The target is a PEBP family protein from Streptomycetaceae, possibly a single domain of a longer chain. The site is built mostly from loops, with some strand residues alongside, and it offers acidic side chains, hydrophobic patches and exposed backbone. The binder is a 92-residue minibinder that meets it with two helices and a C-terminal loop.

Target sequence: MKIESPSFQDGDFIPVEHSADGDEVPVPLEFDAVPAHAVSLALVVHDPDVPRELRPDGNFDHWVVWNIPAEQRRMYPDDIQVGVVGAGSSNIRAWIGPAPPPGDKAHRYFFTLYALDTAFDLPGEAGREELEAAMQGHVLETAVLMGRFQRE

Starting binder sequence: QKARIERMRKRFRKFSKQLVSLMQEFKNKDSAIYKELFSLYKELRESMEETKTGDEVVLEQAEALFDEIERVLKEILKEHGLEFNYDEDLEF

Backbone model:
Amino acid sequence: MKIESPSFQDGDFIPVEHSADGDEVPVPLEFDAVPAHAVSLALVVHDPDVPRELRPDGNFDHWVVWNIPAEQRRMYPDDIQVGVVGAGSSNIRAWIGPAPPPGDKAHRYFFTLYALDTAFDLPGEAGREELEAAMQGHVLETAVLMGRFQRE
Amino acid sequence: QKARIERMRKRFRKFSKQLVSLMQEFKNKDSAIYKELFSLYKELRESMEETKTGDEVVLEQAEALFDEIERVLKEILKEHGLEFNYDEDLEF
Repeated sequence: MKIESPSFQDGDFIPVEHSADGDEVPVPLEFDAVPAHAVSLALVVHDPDVPRELRPDGNFDHWVVWNIPAEQRRMYPDDIQVGVVGAGSSNIRAWIGPAPPPGDKAHRYFFTLYALDTAFDLPGEAGREELEAAMQGHVLETAVLMGRFQRE
Repeated sequence: QKARIERMRKRFRKFSKQLVSLMQEFKNKDSAIYKELFSLYKELRESMEETKTGDEVVLEQAEALFDEIERVLKEILKEHGLEFNYDEDLEF
């Protein structure tokens, strides 16, 4: 299974248009080689590089999506209807763009795609922790895309 | 006028997140409200792109769209007893 973006290569900088310094347009994503017996997909976008004085656990979840149809092959800005968008770390049920502290070294943003053998009936306020608990024992395959972003 | 455009970009980002979040609330619950919110989201995205030219008429049209979105969101939130629970100014 593979996850890619037409906006940047794996390991490269995320364009400013997807960040809080731009228009905060969701990162366009493309999926390939999804397992044939997948029932649903899930997507988590996670920043592990947050200074602990800002967040005690050092993490921020920018996007949490589950029950993506297993036949879905892309998530572009106009595909906001796809799946169920859960609560990110700000309790916002939408894409939240990168906004690292000015002066920090580049933060890493991990776009993790999960192929699953089931779908979920989670409350809409569920976040990454609840989704990961529900996924235990159901993950067929994972794929990761990483992008970087830095403020001056 | 860079300051005006910067304030508009902040409002574009705010309303985009509010519209998408509220769409999730009505998905599979009220098709009419969901379609209305999605239509406003598409108009917002188009306006966000058009305002990059800096044309005064386009900027005025975008400000009118903001007033419409704000009115619609306020009405839906009040009617359904909903509110947005998040902090806009976090860095991460």

All structures here are computed models, so every effect on binding is a prediction and not a measurement. Each mutant is compared with its parent, the best design up to that point.

## Mutant 1: position 24

In the presence of Q to Y at position 24, predicted binding appears diminished. In the parent, Q24 of the first helix hydrogen-bonds to the backbone of target V85 and packs against target V85 and R93. Tyrosine still touches V85, but it leaves R93 and bonds to the backbone of target I80 instead. A bulky ring may fit this spot less well than a slender amide. We keep the parent.

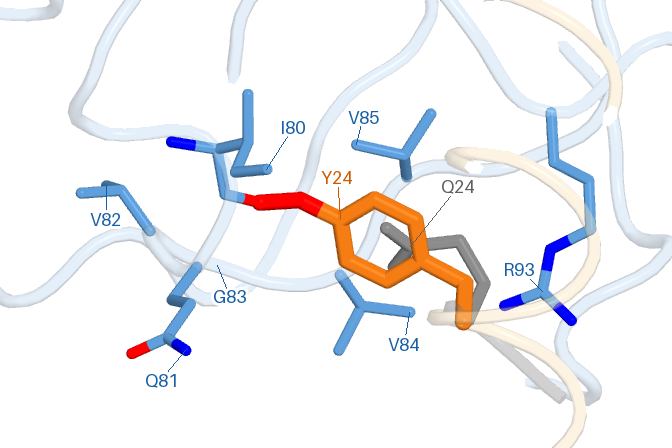
Q to Y at position 24 beside target I80, V85 and R93, with the old side chain gray, the new one orange and target residues blue. Here and below, any dashes link polar atoms that lie close in one sampled model; only those that persist from model to model count as bonds in the text.

## Mutant 2: positions 45 and 91

Next we assess R to E at position 45 with E to R at position 91; this mutant is predicted to bind less strongly than the parent. Binder R45, in the second helix, only grazes target V25 and P26, whereas glutamate brings a negative charge near target D78. In the binder's loop, R91 gives up packing on target P101 for contact with A99 and a salt bridge to E24. Repulsion may outweigh that new bridge, though we cannot separate the edits. Neither is kept.

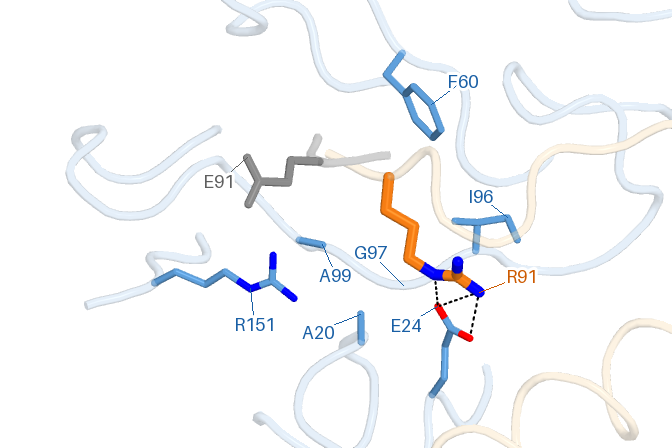
E to R at position 91, with target E24, A99 and R151.

## Mutant 3: positions 9 and 41

If we introduce R to Q at position 9 and Y to Q at position 41, what we see in the model is much looser binding. In the parent, R9 forms a salt bridge with target D23, and Y41 rests on target I80. Glutamine offers neither the charge nor the broad aromatic face. The mutant has no reliable docked arrangement, so either loss could be responsible. The parent stays.

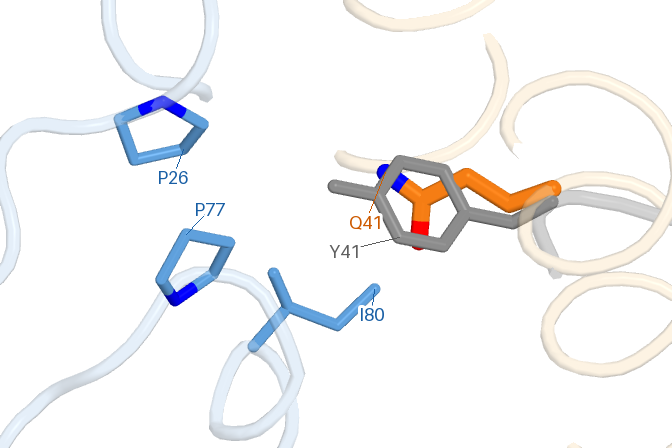
Y to Q at position 41, laid onto the parent's pose, with target P26, P77 and I80.

## Mutant 4: positions 20 and 92

If the binder takes on V to D at position 20 and F to Y at position 92, its predicted engagement is severely impaired. Binder V20 packs against target A94. The terminal F92 nestles among target F60, H62 and I96, with a main-chain hydrogen bond to A99. Both edits put polar groups into largely nonpolar contacts, where shedding water is probably costly. The model cannot place this mutant with confidence, and we discard it.

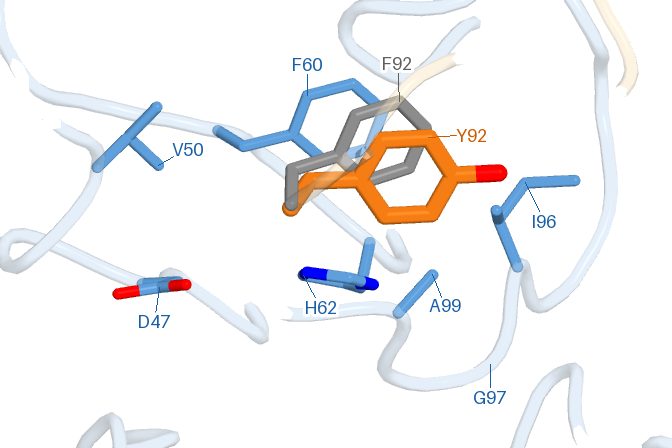
F to Y at position 92, with target F60, H62, I96 and A99.

## Mutant 5: positions 23 and 92

Here M to K at position 23 is evaluated with F to Y at position 92, and the result is predicted to be a far looser binder than the parent. Binder M23 lies against target I80, a hydrophobic partner poorly suited to lysine's charge. Again no dependable pose emerges. Tyrosine at 92 is common to this mutant and the previous one, which makes it suspect, but each has a second edit that could explain the loss. The parent is retained.

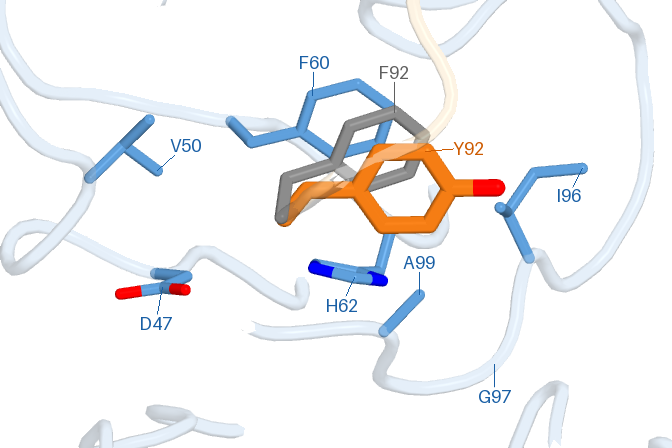
F to Y at position 92, among target D47, V50, F60 and H62.

## Mutant 6: position 9

For the binder carrying R to K at position 9, the predicted association is on par with the parent. Arginine's salt bridge with target D23 disappears, and lysine finds no lasting partner. Meanwhile binder R13 gains a bridge to target E24, which may compensate. The R9 bridge thus looks dispensable, turning suspicion in mutant 3 toward position 41, although lysine keeps a charge that glutamine lacks. We do not adopt the edit.

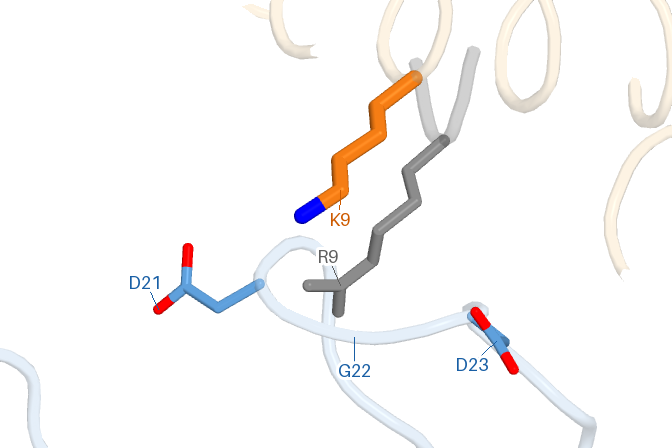
R to K at position 9, with target D21, G22 and D23.

## Mutant 7: positions 17 and 91

With K to F at position 17 and E to D at position 91, computed binding appears essentially unaffected. Binder K17 pairs with target E24 and packs on I92 and A94. Phenylalanine forfeits the salt bridge but lies against target E24, I92 and I96. Binder D91 trades contact with target P101 for a salt bridge to R151. Gains and losses seem to cancel, and the parent stands.

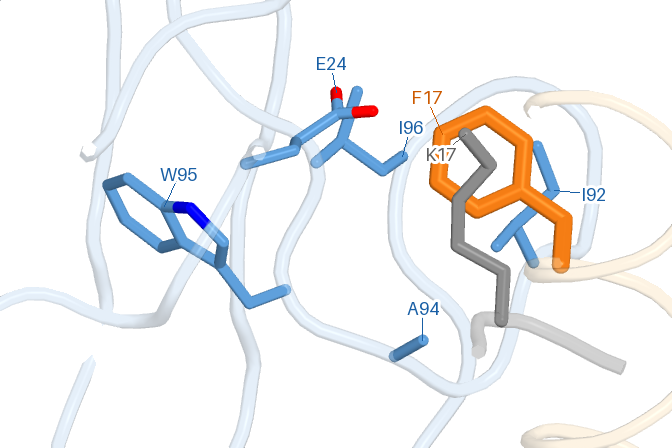
K to F at position 17, with target E24, I92, A94 and I96.

## Mutant 8: position 27

We now assess K to H at position 27; the mutant is expected to bind about as strongly as the parent. Lysine, late in the first helix, donates hydrogen bonds to the backbone of target Q81 and G83. The shorter histidine simply leans on Q81. Those bonds may be worth little because water can readily replace them. We keep lysine.

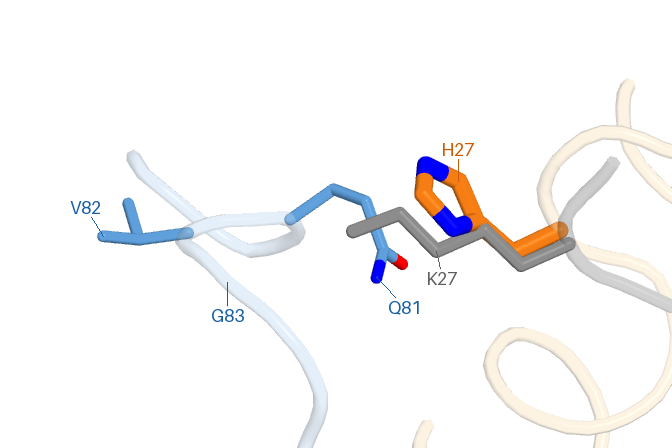
K to H at position 27, with target Q81, V82 and G83.

## Mutant 9: position 52

If we introduce K to I at position 52, the model gives far looser binding. Binder K52, in the second helix, forms a salt bridge with target D23. Isoleucine cannot pair with a carboxylate, and the mutant lacks a trustworthy pose. Because the edit stands alone, we can infer that this lysine matters. Compare mutant 6: two bridges to the same aspartate need not be equally valuable. The parent stays.

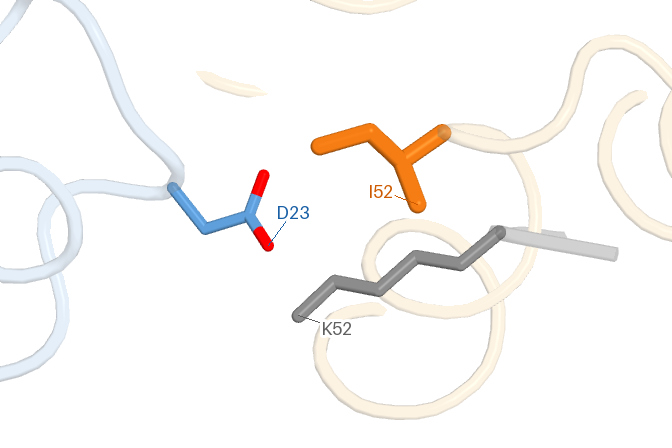
K to I at position 52, with target D23.

## Mutant 10: positions 8 and 48

If the binder takes on M to I at position 8 and M to Q at position 48, its engagement will likely be enhanced. Position 8 makes no persistent target contact with either side chain. Binder M48 only packs against target D23, while glutamine preserves that packing and adds a hydrogen bond to the D23 backbone. A polar partner for this polar loop is a plausible explanation, but I8 could contribute indirectly. Both edits pass into the new parent.

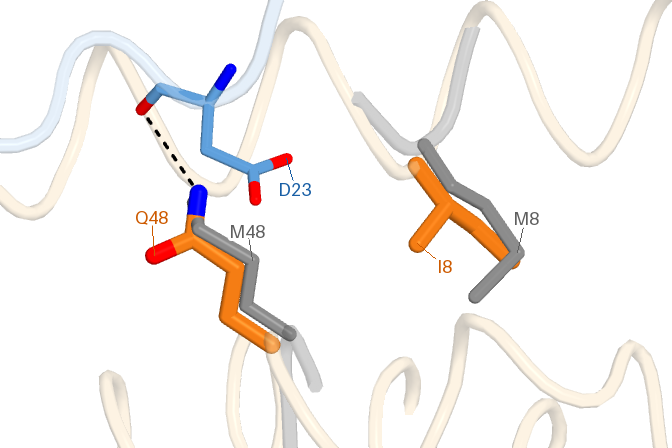
M to Q at position 48 and M to I at position 8, with target D23.

## Mutant 11: positions 38 and 45

The pair F to L at position 38 and R to K at position 45 yields a binder predicted to be about as tight as the parent. Binder F38 covers target I80 and Q81, whereas leucine just brushes I80. Binder R45 touches target V25, and lysine holds no regular contact. Both edits preserve chemical character, and the lost packing seems to cost little. Neither is carried forward.

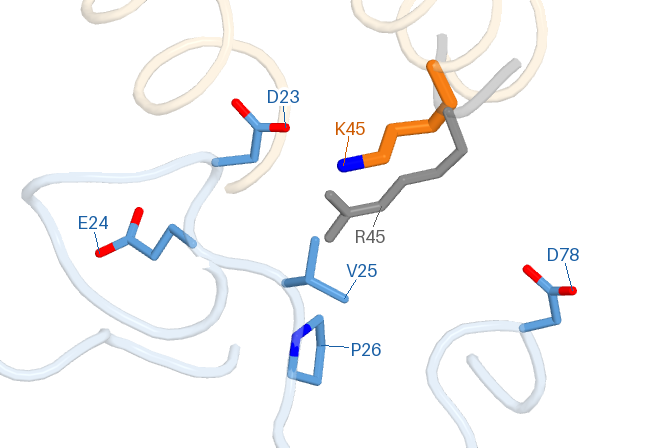
R to K at position 45, with target V25, P26 and D78.

## Mutant 12: positions 18 and 88

For the binder carrying Q to M at position 18 and E to P at position 88, the modelled association is favored over the parent. Neither position holds a steady target contact before or after, so direct contacts do not explain the gain. Methionine suits a helix and proline stiffens a loop, so the effect may come through the binder's shape. Elsewhere some contacts lapse, while binder K17 reaches target I96, V20 reaches I80, and R45 pairs with D78. This mutant becomes the parent.

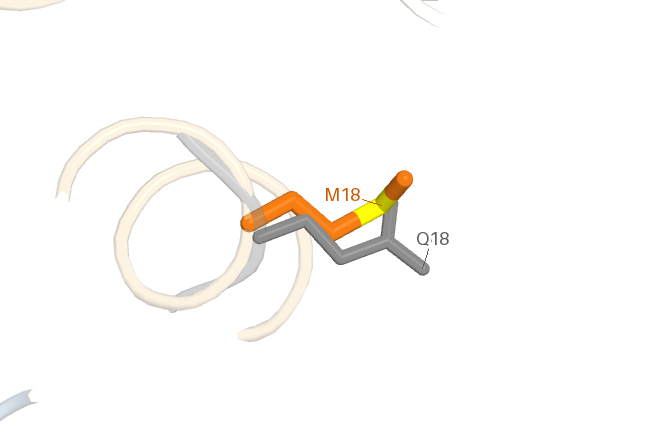
Q to M at position 18, with no target residue near enough to be drawn.

## Mutant 13: position 55

In the presence of D to E at position 55, predicted binding appears unchanged. This binder loop position has no stable contact with the target in either form. Lengthening the side chain by one carbon while keeping its charge gives the interface little to respond to. The parent is kept.

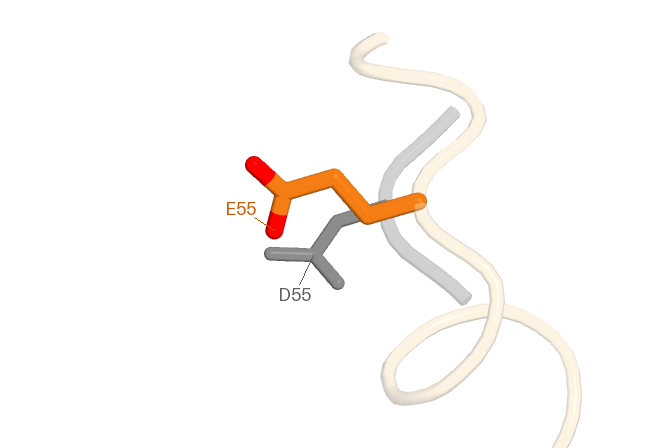
D to E at position 55, with no target residue close enough to show.

## Mutant 14: positions 48 and 92

We assess Q to D at position 48 together with F to L at position 92; the mutant is predicted to bind much less strongly than the parent. Binder D48 loses the backbone hydrogen bond and sets its negative charge beside target D23. Binder L92 keeps target F60 and the main-chain bond to A99, but shifts its packing from H62 and I96 toward V50, L54, R55 and P101. Charge repulsion and loss of the ring are both credible causes. We drop both edits.

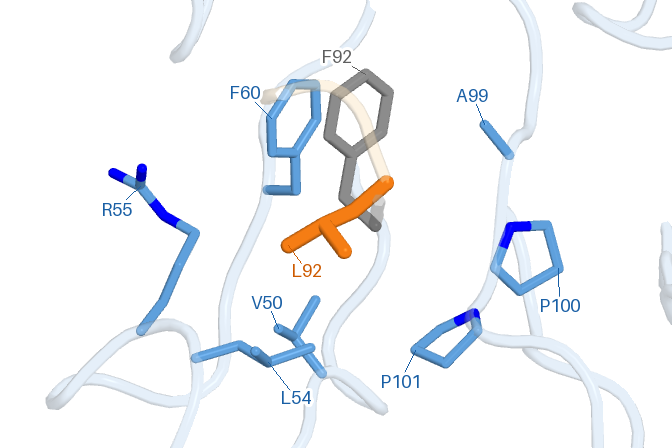
F to L at position 92, with target V50, L54, R55, F60 and P101.

## Mutant 15: position 24

If we introduce Q to V at position 24, we see much looser binding in the model. Valine still packs against target V85 and R93, but its side chain cannot hydrogen-bond to the V85 backbone. Taken with mutant 1, this suggests that the position needs a polar group on a slim, flexible side chain: tyrosine offers a donor on a rigid ring, and valine offers none. Glutamine remains.

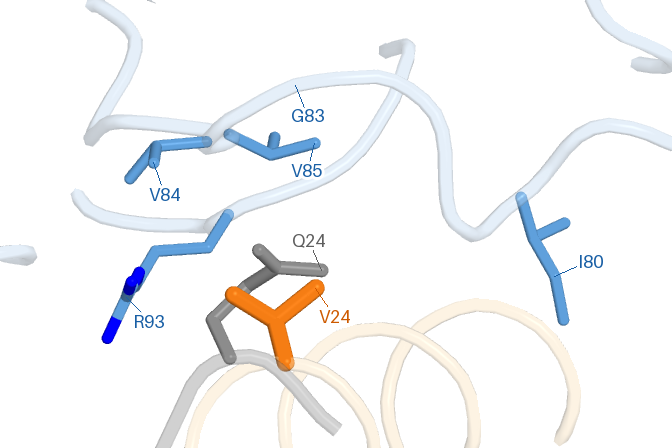
Q to V at position 24, with target G83, V85 and R93.

## Mutant 16: position 48

If the binder takes on Q to Y at position 48, its engagement is expected to be enhanced. Glutamine bonds to the backbone of target D23, whereas tyrosine bonds to the D23 side chain and still packs against it. Nearby, binder F12 gains contact with D23, and R9 bonds to the backbone of target A20 and G22. The series of methionine, glutamine, aspartate and tyrosine is consistent with a preference for an uncharged hydrogen-bond donor. We carry this edit forward.

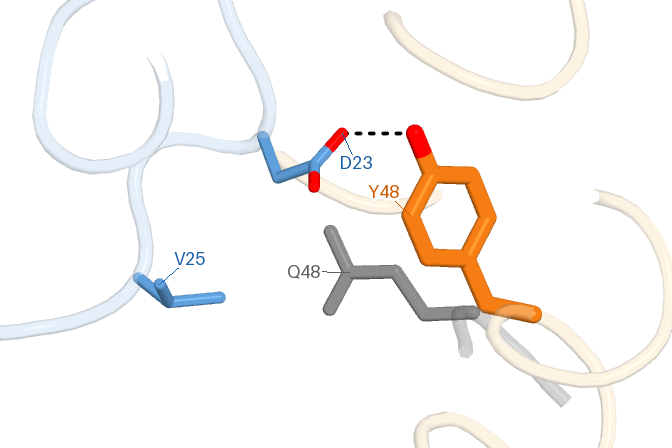
Q to Y at position 48, with target D23 and V25.

## What the target asks of a binder

The best design is mutant 16, which differs from the start by I8, M18, Y48 and P88. It is predicted to bind far better than the starting binder, with a confidently modelled interface.

Final binder sequence: QKARIERIRKRFRKFSKMLVSLMQEFKNKDSAIYKELFSLYKELRESYEETKTGDEVVLEQAEALFDEIERVLKEILKEHGLEFNYDPDLEF

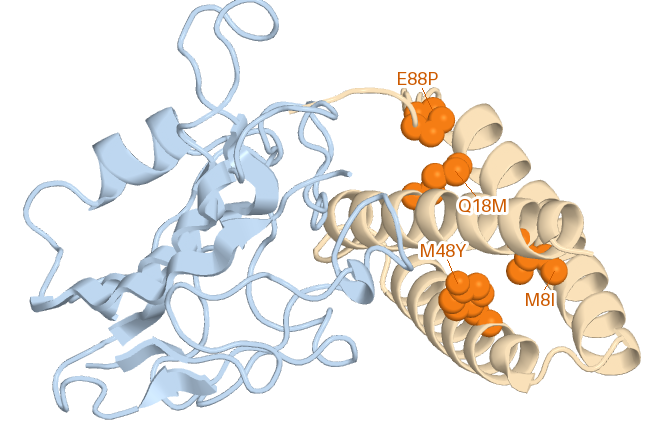
The whole final complex, with the target pale blue, the binder pale orange and side chains that differ from the start as orange spheres.

Single edits give the firmest guidance. The predictions favor a positive charge at binder position 52 and tyrosine at 48, both facing target D23, and glutamine at 24 against the backbone of target V85. They disfavor isoleucine at 52 and either valine or tyrosine at 24.

Paired edits give more tentative guidance. The predictions favor keeping binder V20, M23 and Y41 as a hydrophobic cover for target I80 and A94, and F92 against target F60, H62 and I96. They also favor retaining I8, M18 and P88, which make no steady target contact, while positions 9, 17, 27, 38 and 55 tolerate the substitutions tried. What they suggest avoiding is added charge or polarity in the hydrophobic contacts, and acidic side chains at binder positions 45 and 48, next to the target's own D78 and D23.